Student: The target is the energy transducer TonB from Comamonadaceae: MVAAPSAAETPQDYKQDAARHLYAAYAPLVRKGKLEPLLYGVAIVETELDVDGKVLGVQILRPPAAPEVGPWIVRMIQAASPLPAPARMGPGRFTEIWLVERAGTFQLDTLSEGQN

The starting minibinder is: NKEIEKKAEEFLDEIDAKIEEFGKEIEKAGDKEKALKKISKELSKDAKEFMKIMKTMGKKYAEDVILGHIKQSGSGLRNYLSNNPLKVLELFKQ

Here is the predicted structure of the unmutated complex.
């Protein structure tokens, strides 16, 4: 899946376009509404991109308690490559927090319900 | 087990109330990093208590559960951490 380039000028704005791309790529897995009360895992993830949005690397900065969740997130992000090209921001890194439920559904903090 | 589930629900209701109060504290704080350090110590104690209630979870899992509640809240704590995501790495420290 090839996304339109991002118009974002900063990593903070770019992560919104990246999050929307992931939600589109994995729509059936996106948890709508409130997450389950006994959440399965919370990860802080750093993703590195080239100028075209190709994923150069994914690093788990905060691993979740369940050991399989981090590797699963890495595979999900790699499979969604390329992300929207960071045409104005340029190549670089951004962080995202993944909120993962037992069934393999998830929300991304950038687009989570608490933003309202 | 229904008794463990009931105790967990009651504890998480208390955590939700604490998260609201922590949000007020960090919003009003002149030094938000100092406020976060204090909040982090309290949350570390809460994670240990939740671990005891569940009897089958490690502290790291309790931390993930509590983070889930923070991220689902409408609190000032949720907002601060969303605007400063790397500060999540500072939570739960003694």
């Amino acid at each position: 899946m090839v996304a339109a380039p991002s118009a974002a000028e900063t990593p903070q704005d770019y992560k919104q376009d990246a999050a929307r791309h992931l939600y589109a790529a994995y729509a059936p897995l996106v948890r709508k509404g409130k997450l389950e009360p006994l959440l399965y895992g919370v990860a802080i993830v750093e993703t590195e991109l080239d100028v075209d949005g190709k994923v150069l690397g994914v690093q788990i900065l905060r691993p979740p308690a369940a050991p399989e969740v981090g590797p699963w997130i890495v595979r999900m992000i790699q499979a969604a490559s390329p992300l929207p090209a960071p045409a104005r921001m340029g190549p670089g890194r951004f962080t995202e927090i993944w909120l993962v439920e037992r069934a393999g559904t998830f929300q991304l903090d950038t687009l989570s319900e608490g933003q309202n | 087990n229904k008794e463990i589930e009931k105790k967990a629900e009651e504890f998480l209701d208390e955590i939700d109330a604490k998260i609201e109060e922590f949000g007020k504290e960090i919003e009003k704080a002149g030094d938000k990093e100092k406020a976060l350090k204090k909040i982090s110590k309290e949350l570390s104690k809460d994670a240990k208590e939740f671990m005891k209630i569940m009897k089958t979870m490690g502290k790291k899992y309790a931390e993930d559960v509590i983070l889930g509640h923070i991220k689902q809240s409408g609190s000032g704590l949720r907002n601060y951490l969303s605007n400063n995501p790397l500060k999540v790495l500072e939570l739960f420290k003694q």

All structures and binding outcomes here are computed predictions, not measurements.

What happens with E14Y and H69Y? Binder E14, in helix 1, has no lasting target contact, while H69, in helix 3, rests against TonB's P37 and hydrogen-bonds to its backbone.

Tutor: Predicted binding is far weaker, and no reliable pose emerges. Tyrosine may be unable to reproduce histidine's hydrogen bond, though E14Y could also contribute. The starting design remains the incumbent, our best so far.

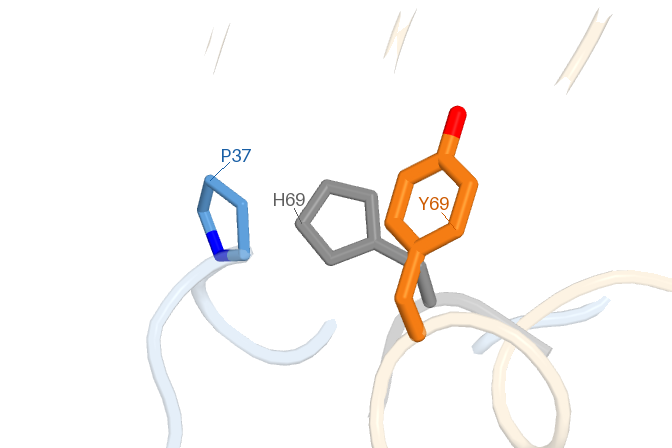
H69Y beside target P37, with the old side chain gray, the new one orange and target residues blue. Dashes in these pictures mark polar contacts in a single prediction; only those that persist from model to model count as bonds in the text.

Student: What about L67A and S73G? L67, in helix 3, lies against TonB's V42; S73, in a loop, makes no steady contact.

Tutor: This variant comes out far behind in the prediction and cannot be placed confidently. Alanine probably leaves V42 poorly covered, and glycine may loosen the loop.

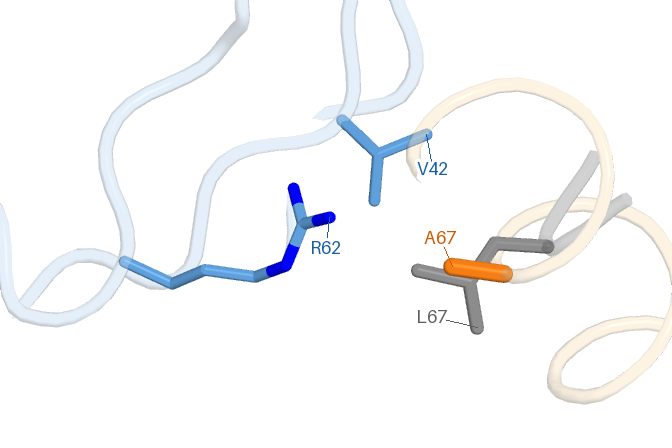
L67A with target V42 and R62.

Student: And Y61Q with R78K? Y61, in helix 3, sits against TonB's Y40, while R78, in helix 4, grazes its D109, S112 and G114.

Tutor: Predicted binding is stronger, so both edits enter the incumbent. Q61 hydrogen-bonds to the backbone of target L39, and K78 brushes D109 and S112. Trading a bulky ring for an amide that reaches the backbone may help, but neither edit is tested alone.

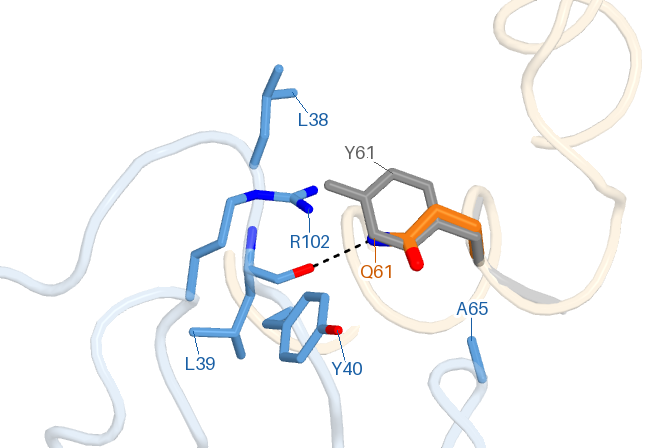
Y61Q among target L38, L39, Y40, A65 and R102.

Student: How do D64G and L86M fare? D64, in helix 3, meets TonB's G41 and V42, hydrogen-bonds to its V42 and A65 backbone, and forms a salt bridge with its R62. L86, in helix 5, skims target I44, L61 and T95.

Tutor: They fall far behind in the prediction, with no dependable pose. Glycine removes the carboxylate behind that polar network and may destabilize the helix, making it the likelier cause.

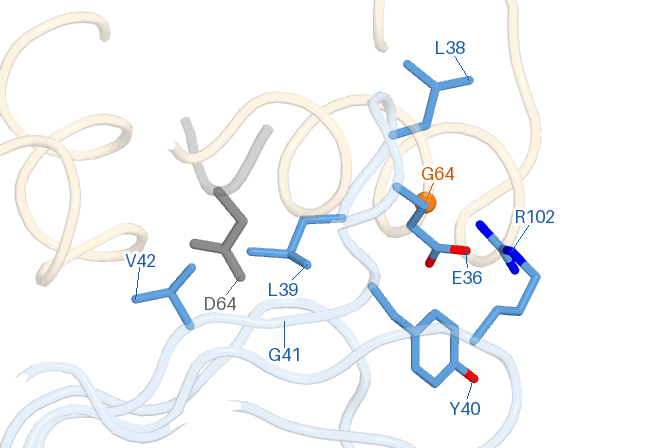
D64G, overlaid on the earlier pose, near target Y40, G41 and V42.

Student: What of L12Y and G68S? L12, in helix 1, lightly touches TonB's L38; G68, in helix 3, just reaches its L39 and V42.

Tutor: Predicted binding is much weaker. Y12 now leans on target P37, and S68 on L39. Added contact need not help: even serine may crowd a spot where glycine lets the helix approach closely.

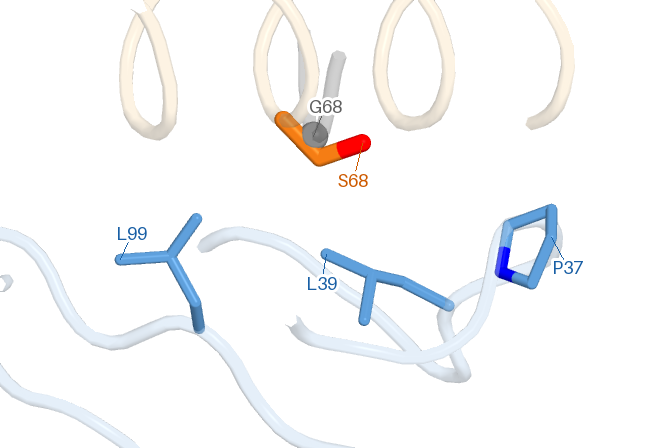
G68S with target P37, L39 and L99.

Student: And Q61R with E63D, both in helix 3? Q61 bonds to TonB's L39 backbone, and E63 grazes its R62.

Tutor: The pair lands far behind in the prediction. Without a trustworthy pose, contacts cannot say why, though arginine may fit poorly and aspartate favors helices less than glutamate does.

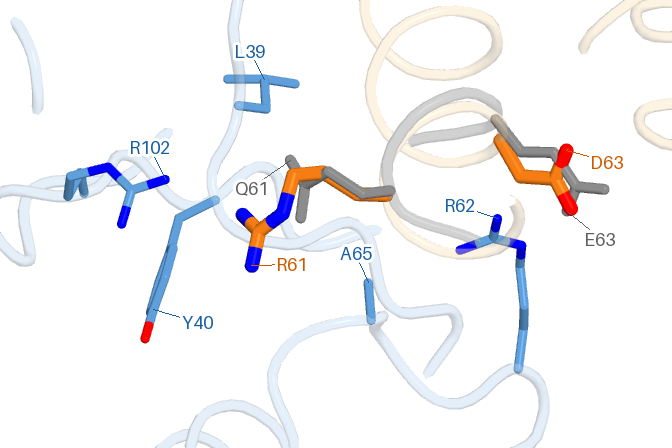
Q61R and E63D near target L39, Y40, R62 and R102.

Student: What about N1S and K71M? N1, at the binder's tip, has no steady contact. K71, in helix 3, lies against TonB's L99 and forms a salt bridge with its D109.

Tutor: This variant comes out ahead in the prediction and becomes the incumbent. M71 keeps the L99 contact, K78 takes over the bridge to D109, and S1 stays uninvolved. Binder L67 also gains target R62, while Q72 loses target K34. Methionine plausibly suits the hydrophobic leucine while another lysine pairs with the charge.

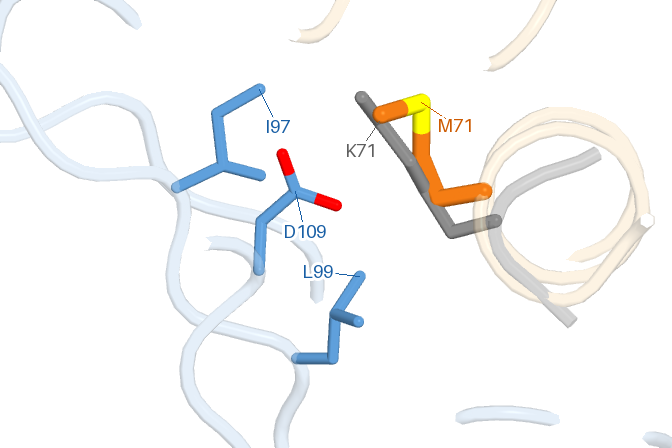
K71M with target I97, L99 and D109.

Student: How about E63R and L86E? E63 only brushes TonB's R62, and L86 its L61.

Tutor: Predicted binding is essentially unchanged, so the incumbent stays. R63 still grazes R62, and E86 has no stable contact. Binder Q61 regains the L39 backbone bond, absent in the incumbent, while K60 loses one to target P63. Both edited positions seem peripheral.

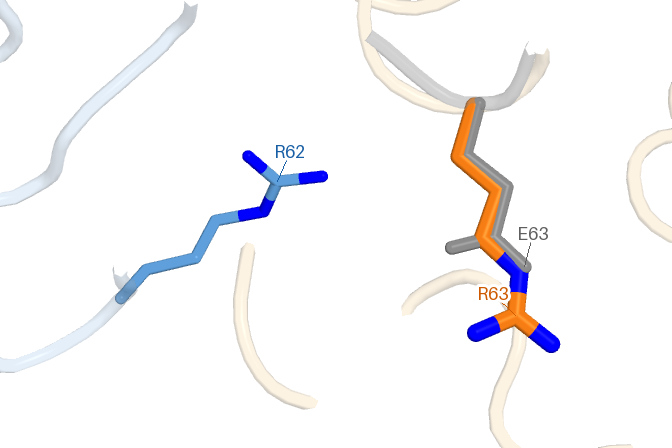
E63R beside target R62.

Student: What do H69Y and Q72V do? H69 bonds to TonB's P37 backbone. Q72, in helix 3, rests on target L35 and hydrogen-bonds to its backbone and to target Q107.

Tutor: Predicted binding is weaker. Y69 touches P37 without the hydrogen bond; V72 still touches L35, but exchanges glutamine's bonds for a backbone-to-backbone bond with target Q115. Binder F50 also loses target L38, and D64 its G41 contact and V42 bond. The original polar side chains may help align the wider interface.

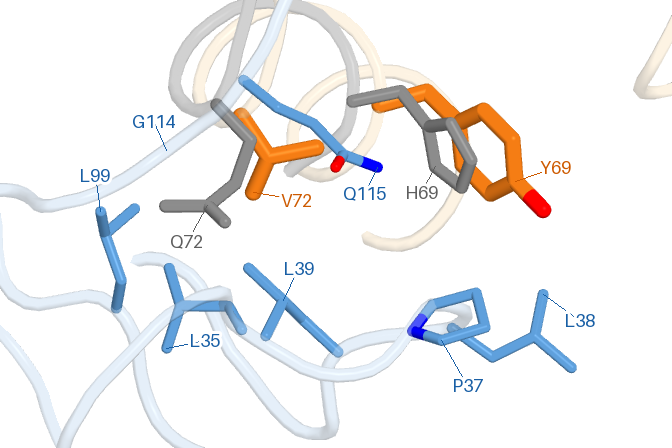
Q72V and H69Y near target L35, P37, L38 and Q115.

Student: And Q61N with D64V? In the incumbent, Q61 merely skims TonB's A65 and R102, while D64 has its backbone bonds and R62 bridge.

Tutor: The prediction puts them far behind, without a settled pose. Valine is close to aspartate in size but cannot make those polar interactions, which again suggests that D64 matters.

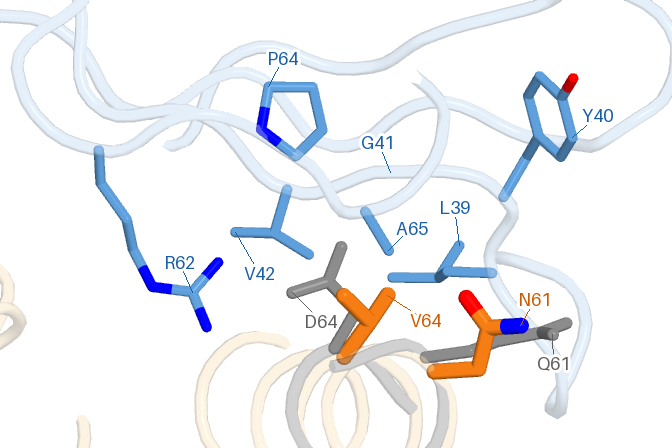
D64V and Q61N near target L39, V42, R62 and A65.

Student: What about M71L and K78V? M71 contacts TonB's L99, and K78 pairs with its D109.

Tutor: This variant comes out behind in the prediction. L71 still meets L99, but V78 makes no lasting contact. Binder Q72 also loses target Q107, and P85 loses target T95. The missing salt bridge is a likely cause, since neither position now offers D109 a positive charge.

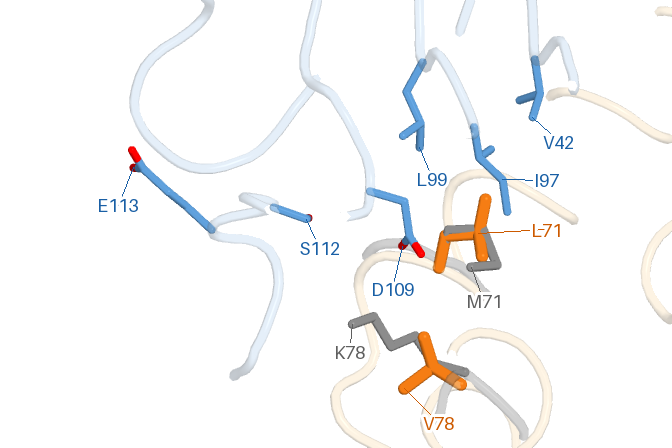
M71L and K78V near target I97, L99, D109 and S112.

Student: And F50V with K60E? F50, in helix 2, covers TonB's L38. K60, in helix 3, lies along target P64 and A65 and bonds to the P63 backbone.

Tutor: Predicted binding is far weaker. V50 no longer reaches L38, although binder I53 now does, and E60 retains only A65. Binder P85 gains target I44, but D64, H69 and Q72 lose hydrogen bonds. The smaller side chain, the reversed charge or both may shift helix 3.

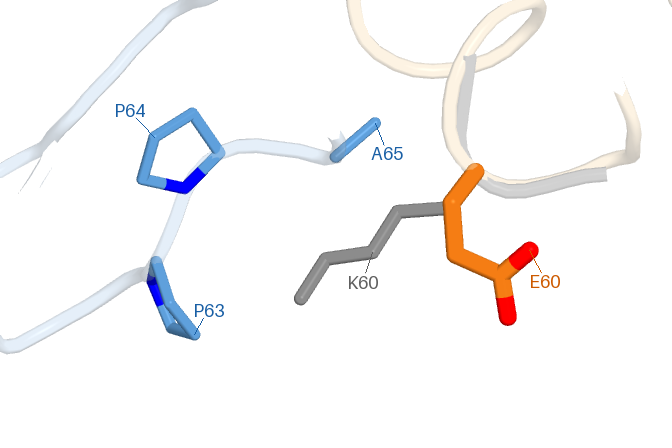
K60E with target P63, P64 and A65.

Student: How do L12Q and L89M fare? L12 grazes TonB's P37 and L38; L89, in helix 5, nestles against its I44 and R62.

Tutor: They come out behind in the prediction. Binder Q12 keeps the same light contacts, M89 moves to target L61, and Q72 loses its Q107 bond. Branched leucine may fit better at 89, or a polar residue at 12 may disturb the binder's own packing.

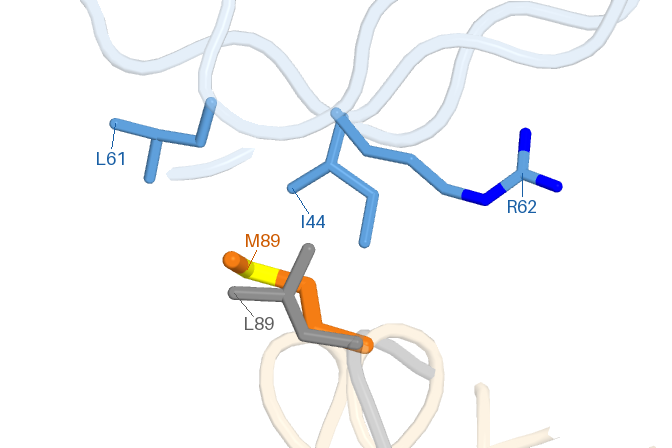
L89M with target I44, L61 and R62.

Student: What of G68S with P85M? G68 just reaches TonB's L39 and V42, and P85, in helix 5, sits on its T95 and I97.

Tutor: Predicted binding is much weaker. S68 presses on L39, M85 keeps only I97, and binder D64 loses target G41. Both variants containing G68S fare badly, which suggests crowding, though neither isolates it.

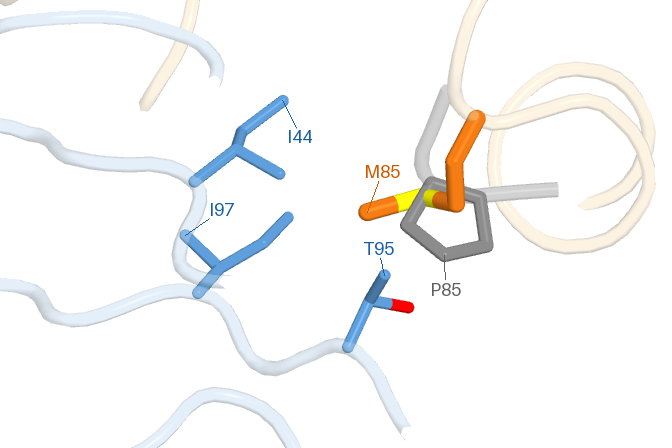
P85M with target I44, T95 and I97.

Student: And D64P with H69I? Both original residues hydrogen-bond to TonB's backbone, and D64 also bridges to its R62.

Tutor: The variant falls far behind in the prediction, with no reliable placement. Neither new side chain can form those bonds, and proline may also kink helix 3.

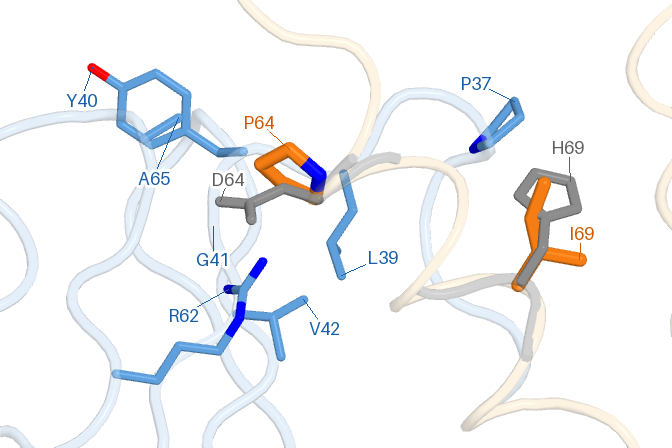
D64P and H69I, overlaid on the earlier pose, near target P37, V42, R62 and A65.

Student: What about K78A and P85S? K78 pairs with TonB's D109, while P85 rests on its T95 and I97.

Tutor: Predicted binding is far weaker, and the pose is uncertain. Giving up both a salt bridge and proline's compact nonpolar contact probably costs too much.

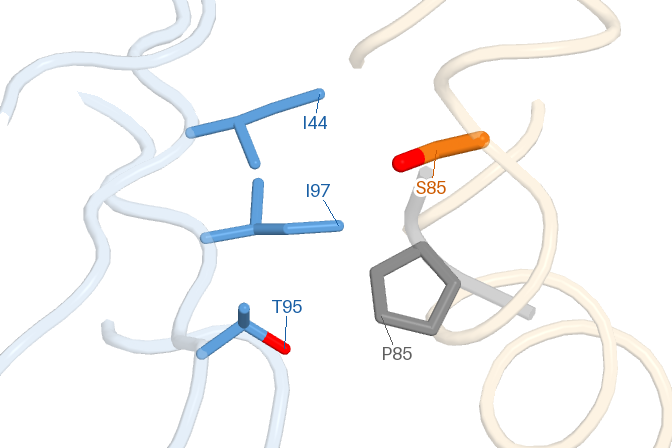
P85S with target I44, T95 and I97.

Student: Which design is best overall?

Tutor: The incumbent carrying N1S, Y61Q, K71M and R78K, whose predicted binding is far stronger than the starting design's: SKEIEKKAEEFLDEIDAKIEEFGKEIEKAGDKEKALKKISKELSKDAKEFMKIMKTMGKKQAEDVILGHIMQSGSGLKNYLSNNPLKVLELFKQ

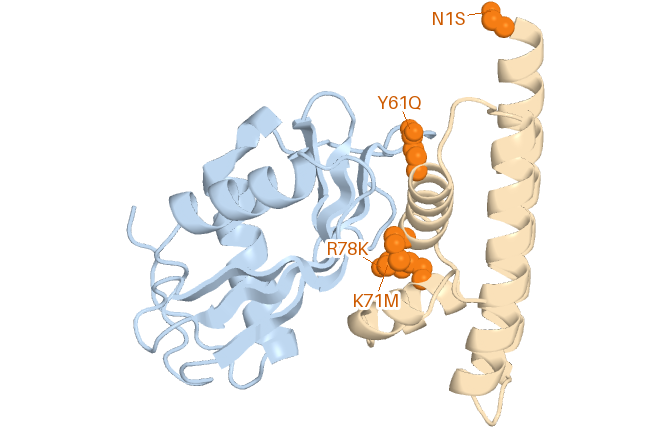
The final complex, with TonB pale blue, the binder pale orange and side chains changed from the start as orange spheres.

Student: So what does this target want from a binder?

Tutor: The predictions favor polar side chains on helix 3 that reach TonB's backbone: K60 to P63, H69 to P37, Q72 to L35, and especially D64 to V42 and A65, with its salt bridge to R62. They also favor a positive partner for target D109, here K78, with binder S82 adding a hydrogen bond.

Around these, they favor nonpolar packing: binder F50 and V65 on target L38, L67 on V42, M71 on L99, P85 on T95 and I97, and V88 and L89 on I44. Binder positions 63 and 86 look more tolerant.

Because the edits come in pairs, single-residue lessons are inferences, but the predictions argue against replacing D64, enlarging G68, shrinking F50 or L67, or leaving target D109 without its salt bridge.